A nanobody against a ParE-like toxin domain

The starting design is a nanobody (VHH) for which modelling finds no reliable way of sitting on its target, a type II toxin-antitoxin system ParE-like toxin domain protein from Bacillota. All structures and outcomes described here come from computational prediction, and none is measured.

Target: MNRQVPLKLEILPRAKRFFKSIRRDKELSQKFQKQIKNLQLNPSLGTLKSGDLGGVFSMDIRHNKVEYELAYCVEQLEDGKILLIILAGTRENFYNELKTYMKTTTRLKRH

Starting design: EVQLVESGGGLVQAGGSLRLSCVASGITVRTAVLAWYRQPPGNERDWVATIWRSLTFYADSVKGRFTVSRDNAKNTLYLQMNSLEPEDTATYYCWDNPRRIWGQGTLVTVSS

Backbone model:
């Protein structure tokens, strides 16, 4: 049985900034890394959002009594599918920040 | 409200084939995120396959043998299972994201 090929991964700048900010917390970093690897195989593990966030999935990650959020989507490009990590951070104001980021980032706009 | 109703399970010999159906109401299968899970006797539910828009995803254990598909006109999700093995014996469930609603399941028994 051939192994399923994982989705290609792209991480947007604000999400990269968050991952850099937690680098010294090895356990938290490993939790995010493991979940992203799982999402590359099955993006339906998160919850599909509705309304203004239609087409975006989110996943909760709990660490040391803090709730973290991970927002992502899947894009079909001509040369393959990608898992696009949009934003990661703590739960406080996360979805308002996500809505704003999606409206303002050039990666999610057509040129 | 969302309802999911599975059918098509039964007893089959190893190497055989079955097609499971999941008839949906309260959602549109064309745009939904739908998945098949299975629960072997005495075990936890395991993910099998997911379909969303034009995208399909499979667990390593079933890739190449199982195919998930849908019929938008009948609002129905399918799981075609080929080359069945005794390890595929389980109750198979249809599942909807984001409501995380399960159907009642359909039993597949694969005899050696």
């Amino acid at each position: 049985m051939n192994r399923q090929v994982p989705l290609k991964l792209e991480i947007l700048p604000r999400a990269k900034r968050f991952f850099k900010s937690i680098r010294r917390d090895k356990e938290l970093s490993q939790k995010f890394q493991k979940q992203i690897k799982n999402l590359q195989l099955n993006p339906s593990l998160g919850t599909l959002k509705s309304g203004d966030l239609g087409g975006v999935f989110s996943m909760d990650i709990r660490h040391n009594k803090v709730e973290y959020e991970l927002a992502y989507c899947v894009e079909q490009l001509e040369d393959g599918k990608i898992l696009l990590i949009i934003l990661a951070g703590t739960r406080e104001n996360f979805y308002n920040e996500l809505k704003t980021y999606m409206k303002t980032t050039t990666r999610l706009k057509r040129h | 409200e969302v309802q999911l109703v599975e059918s098509g399970g039964g007893l089959v010999q190893a190497g055989g084939s079955l097609r499971l159906s999941c008839v949906a109401s309260g959602i549109t299968v064309r745009t939904a995120v739908l998945a098949w899970y299975r629960q072997p006797p005495g075990n936890e539910r395991d993910w099998v396959a997911t379909i969303w828009r034009s995208l399909t995803f499979y667990a390593d254990s079933v890739k190449g043998r199982f195919t998930v598909s849908r019929d938008n006109a009948k609002n129905t999700l399918y799981l075609q299972m080929n080359s069945l093995e005794p390890e595929d014996t389980a109750t198979y469930y249809c599942w909807d994201n984001p409501r995380r609603i399960w159907g009642q399941g359909t039993l597949v028994t694969v005899s050696s």

Residues are numbered sequentially along each chain, with no antibody numbering scheme. Each step makes one mutation in the binder and compares the result with the baseline, the best design up to that point.

Step 1. N97V replaces a polar amide in CDR3 with a branched hydrocarbon. Since the starting design has no settled placement, N97 has no known partners. The mutation leaves a binder that is predicted to be weaker, and it is not kept. The variant has no settled placement either, so contacts cannot explain the loss.

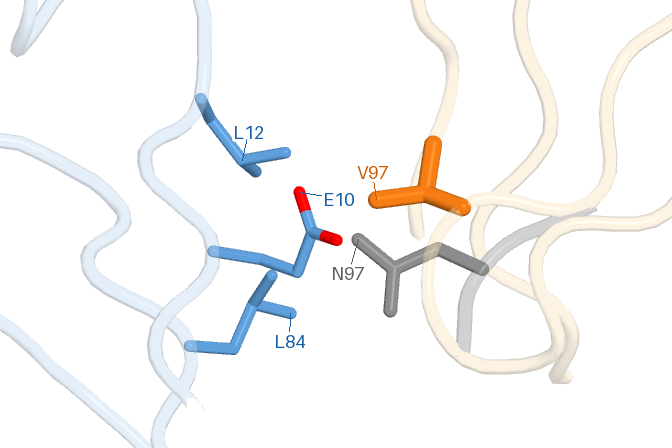
N97V near target E10, L12 and L84, with the old binder laid onto the new pose, the old side chain in gray, the new one in orange and target residues in blue. These views use one predicted model apiece and draw its polar contacts as dashes; a bond that most other predictions lack is treated as absent in the text.

Step 2. P98T exchanges the neighboring CDR3 proline, also without assignable contacts, for a more flexible residue bearing a hydroxyl. The predicted binding outcome, relative to the baseline, is a loss. The position of the binder remains uncertain, giving no structural reason, and proline stays.

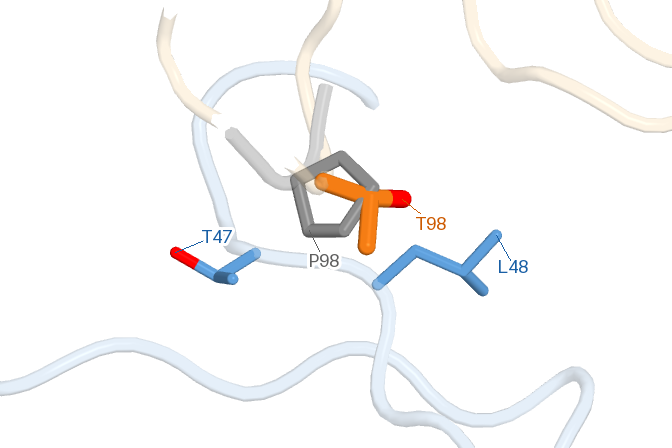
P98T with target T47 and L48.

Step 3. T50S removes a methyl group from a CDR2 residue whose partners are likewise undefined. The modelled interface is plausibly less stable afterward. Again no dependable arrangement emerges to account for the difference, and the starting design remains the baseline.

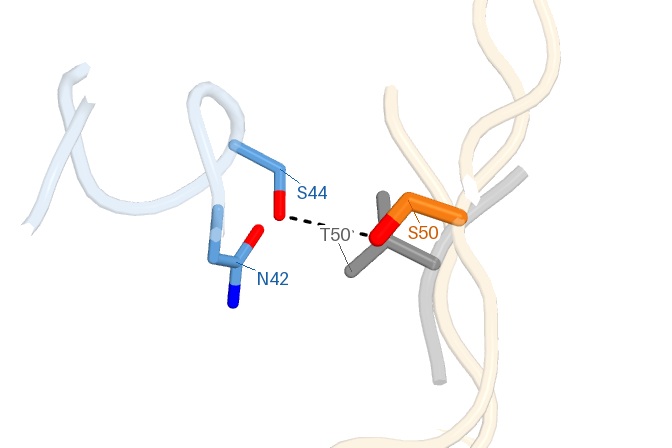
T50S with target N42 and S44.

Step 4. L55F puts an aromatic ring in place of a CDR2 leucine that has no established contacts. It yields a far stronger binder by prediction and becomes the baseline. The nanobody now takes a defined position, with F55 lying against V74, E75, Q76 and K81 in the target's strands. Although most of these residues are polar, their side chains have hydrocarbon stretches on which a ring can rest. The broad, rigid face of phenylalanine probably covers this patch better than leucine can.

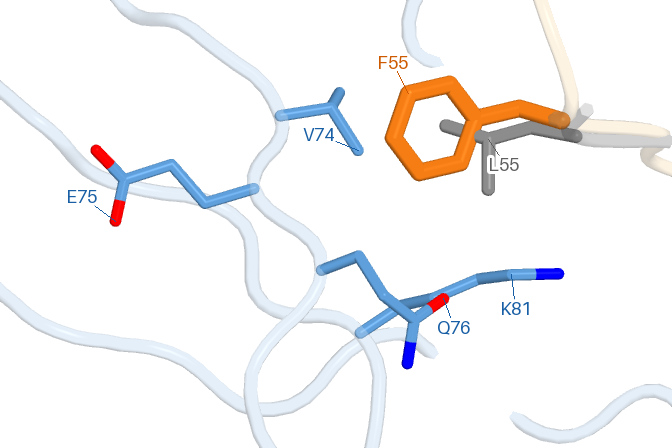
L55F with target V74, E75, Q76 and K81.

Step 5. P98T is now made on the L55F baseline, where P98 just grazes target T47 and L48. The computed outcome for binding is a large loss, and the mutation is discarded. The binder no longer has a reliable placement. So light a contact hardly explains so large an effect, which suggests that proline matters through its restraint on the CDR3 backbone.

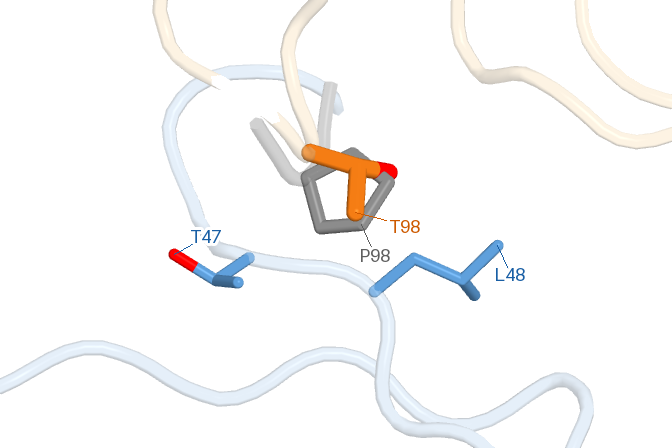
P98T in the L55F background, with target T47 and L48.

Step 6. N97R substitutes a long, positively charged side chain for an asparagine that hydrogen-bonds to the backbone of target S44, G46 and L48. The predicted interface is plausibly far less stable, so N97 is retained. The variant cannot be positioned with confidence. A short amide can both donate and accept hydrogen bonds close to a backbone, and arginine probably has the wrong reach and geometry to do the same. Valine, tried in step 1, has no polar side-chain atoms to offer.

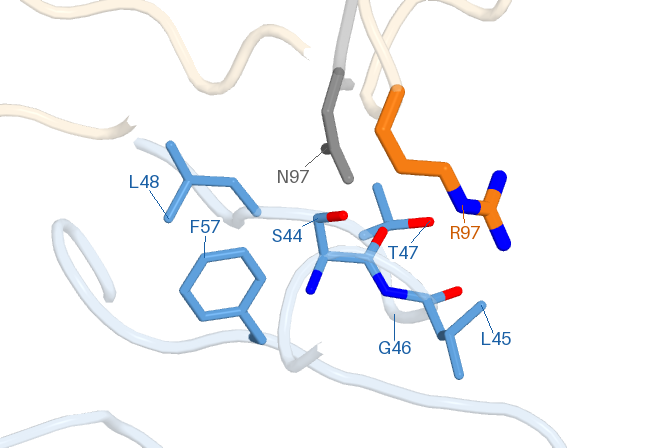
N97R laid onto the earlier design's pose, with target S44 through L48 and F57.

Step 7. F57K changes the binder's F57, a CDR2 ring resting against target L7 and P43, to lysine. The resulting binder is expected to be much weaker and is set aside. Its placement becomes uncertain. Leucine and proline present a nonpolar surface, which a flexible chain ending in a charge is likely to fit poorly.

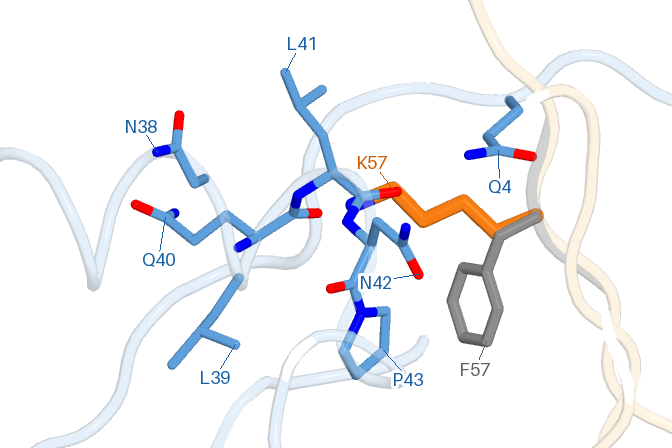
Binder mutation F57K laid onto the earlier design's pose, with target Q4 and N38 through P43.

Step 8. P98F introduces a large aromatic group where proline lightly brushes target T47 and L48. Against the baseline, predicted binding suffers a large loss, and P98 stays. No reliable pose survives. Bulk may contribute, but the much smaller threonine fares badly too, so the missing proline ring is the simpler explanation.

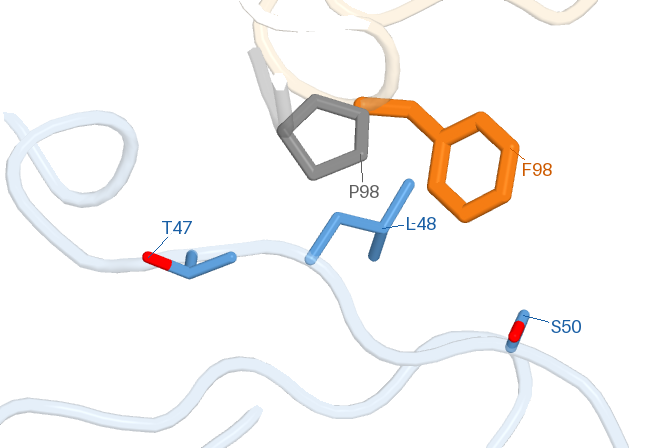
P98F with target T47, L48 and S50.

Step 9. F55G removes the binder side chain that covers target V74, E75, Q76 and K81. In the model, the interface is plausibly much less stable, and the baseline is unchanged. The nanobody loses its defined position, as fits an anchoring role for the ring. Glycine offers no side chain for packing and may also loosen CDR2.

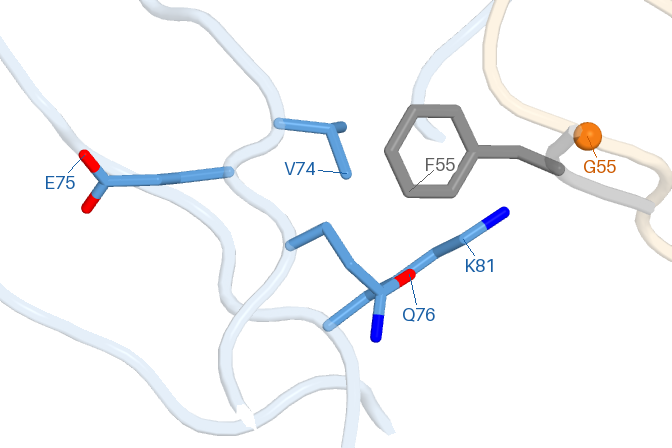
Binder mutation F55G with target V74, E75, Q76 and K81.

Step 10. P98I places a branched, nonpolar side chain at proline's marginal contact with target T47 and L48. It leaves a far weaker predicted binder and is not carried forward. I98 does pack against L48, but the binder's R100 loses its hydrogen bond to the backbone of target L45. Polar, aromatic and aliphatic replacements have all lost ground here. Proline probably shapes CDR3 so that its neighbors meet the target, a service worth more than extra local packing.

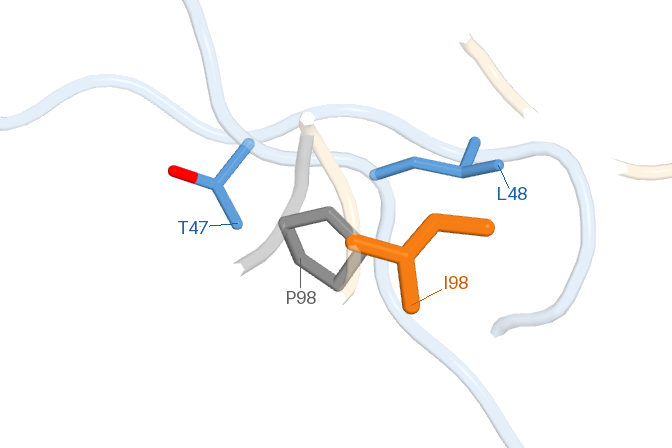
P98I with target T47 and L48.

Step 11. S54N enlarges a CDR2 serine that makes no persistent contact with the target. The computed binding outcome is a wash, and serine is kept. N54 finds no lasting partner either, which probably explains the indifference. Elsewhere, the binder's R100 gains a hydrogen bond to the backbone of target G46, without evident benefit.

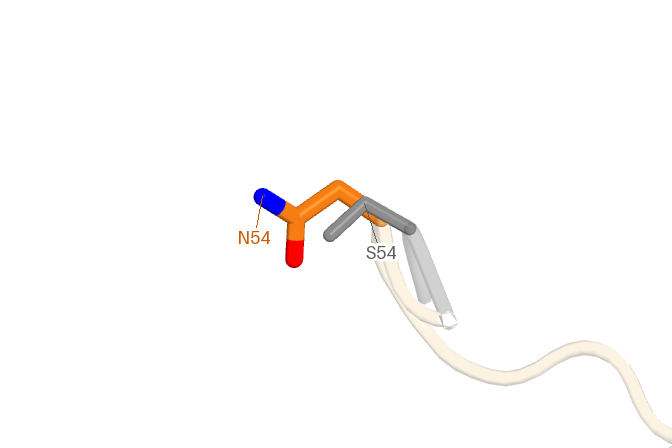
S54N, with no target residue close enough to be drawn.

Step 12. V33A trims a CDR1 valine that packs against the target's L48 and F57. The modelled interface is plausibly more stable, and L55F/V33A becomes the baseline. A33 only skims L48, so the gain comes with less direct contact and is not explained by the contacts alone. One possibility is that the smaller side chain lets the surrounding loops settle more comfortably against the target.

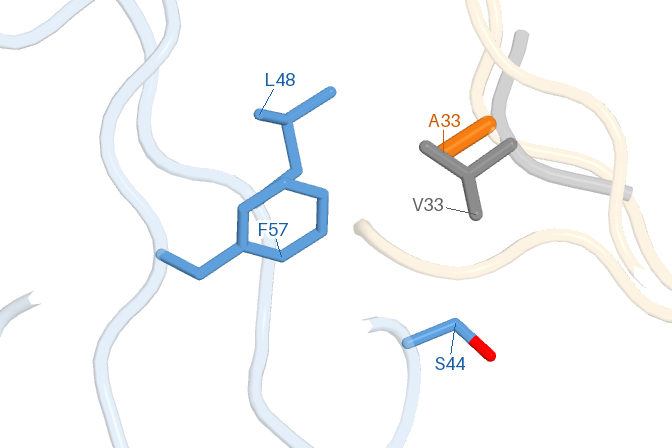
V33A with target S44, L48 and F57.

Step 13. F57Y adds a hydroxyl to the binder ring that lies against target L7 and P43. This gives a binder predicted to be far weaker, so phenylalanine remains. The variant has no trustworthy placement. Aromatic character alone is evidently insufficient, as the hydroxyl may crowd the site or become buried without a partner. Together with F57K, the result suggests that this spot is unreceptive to a polar tip.

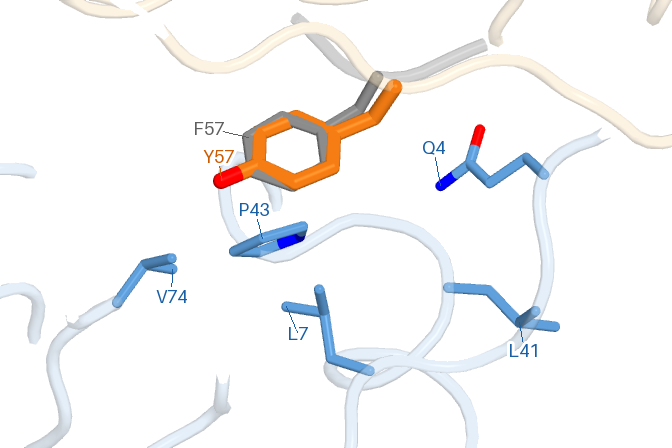
Binder mutation F57Y with target Q4, L7, L41, P43 and V74.

Step 14. W52Y puts a smaller aromatic residue in place of a CDR2 tryptophan that contacts the target's L48, G55 and F57. The predicted outcome for binding is a gain, and the mutation joins the baseline. Y52 stays against target L48 and F57 but gives up G55. Meanwhile, the binder's A33 comes to pack on target F57, and its T50 gains a hydrogen bond to target N42. The smaller ring seems to preserve the useful nonpolar contact while allowing other binder residues a closer approach.

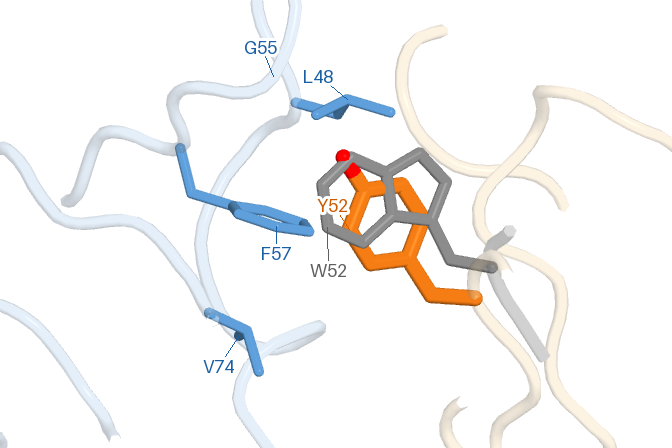
W52Y with target L48, G55, F57 and V74.

Step 15. T31S takes a methyl group from a CDR1 threonine at the fringe of target L48. The predicted interface is plausibly as stable as before, and the mutation is not adopted. S31 makes the same faint contact, so the methyl group appears to contribute little.

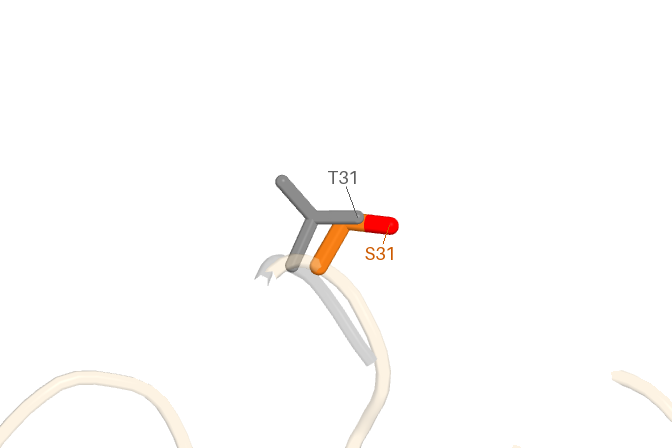
T31S, with no target residue close enough to be drawn.

Step 16. F55N sets a small polar amide where the binder's ring covers target V74, E75, Q76 and K81. It leaves a much weaker binder in the prediction, and F55 stays. N55 makes only glancing contact with V74, Q76 and K81. Other binder residues adjust: Y52 hydrogen-bonds to the backbone of target G55, the backbone of T56 bonds to target K81, and F57 packs on target V74, while T50 loses its bond to target N42. The new contacts apparently cannot replace the ring's broad coverage, which leucine and glycine also lack.

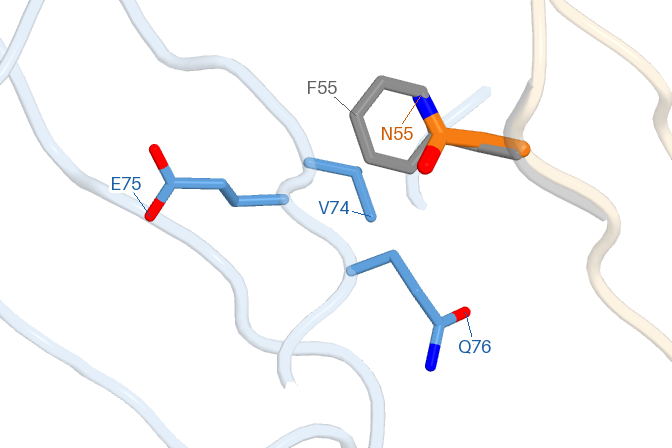
F55N with target V74, E75 and Q76, the old binder laid onto the new pose.

Step 17. T56V swaps a hydroxyl for a methyl group in a CDR2 residue that only brushes target Q4. Compared with the baseline, predicted binding is a wash, and threonine is retained. V56 has no lasting target contact. The binder's Y52 gains packing on target V74, while A33 loses it on target F57 and N97 on target T47. These shifts may offset one another or simply matter little.

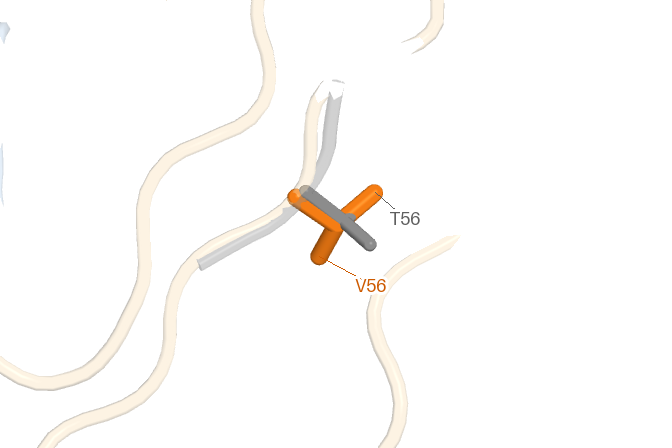
T56V, with no target residue close enough to be drawn.

The best design overall is V33A/W52Y/L55F. It is predicted to bind far better than the starting design, and its interface is modelled with confidence.

Final design: EVQLVESGGGLVQAGGSLRLSCVASGITVRTAALAWYRQPPGNERDWVATIYRSFTFYADSVKGRFTVSRDNAKNTLYLQMNSLEPEDTATYYCWDNPRRIWGQGTLVTVSS

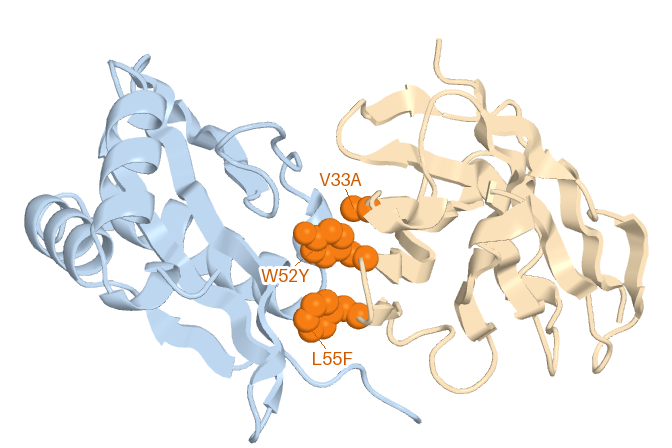
The whole final complex, with the target in pale blue, the binder in pale orange and the side chains that differ from the start as orange spheres.

For this target, the predictions favor a binder with well-fitted aromatic residues in CDR2. Phenylalanine at binder position 55 covers the strand patch of V74, E75, Q76 and K81, and phenylalanine at binder position 57 lies against target Q4, L7 and P43. Around the target's L48 and F57, less bulk is preferred, with tyrosine over tryptophan at position 52 and alanine over valine at position 33.

The predictions also favor precise polar contacts along target residues 42 to 48. Binder N97 hydrogen-bonds to the backbone of S44, G46 and L48, with the adjacent P98 probably holding CDR3 in shape. Binder T50 bonds to N42 and S44, although its only replacement is tested before a pose is established. Binder R100 bonds to T47 and the backbone of L45 and G46, framework W47 rests on target N42, and Y58, D60 and K63 meet the target's N-terminal residues, but none of these five positions is tested by mutation.

The changes the predictions disfavor are a smaller, nonaromatic residue at binder position 55, a charge or hydroxyl at 57, arginine or valine at 97, and the loss of proline at 98. Conservative changes at the peripheral positions 31, 54 and 56 make little predicted difference.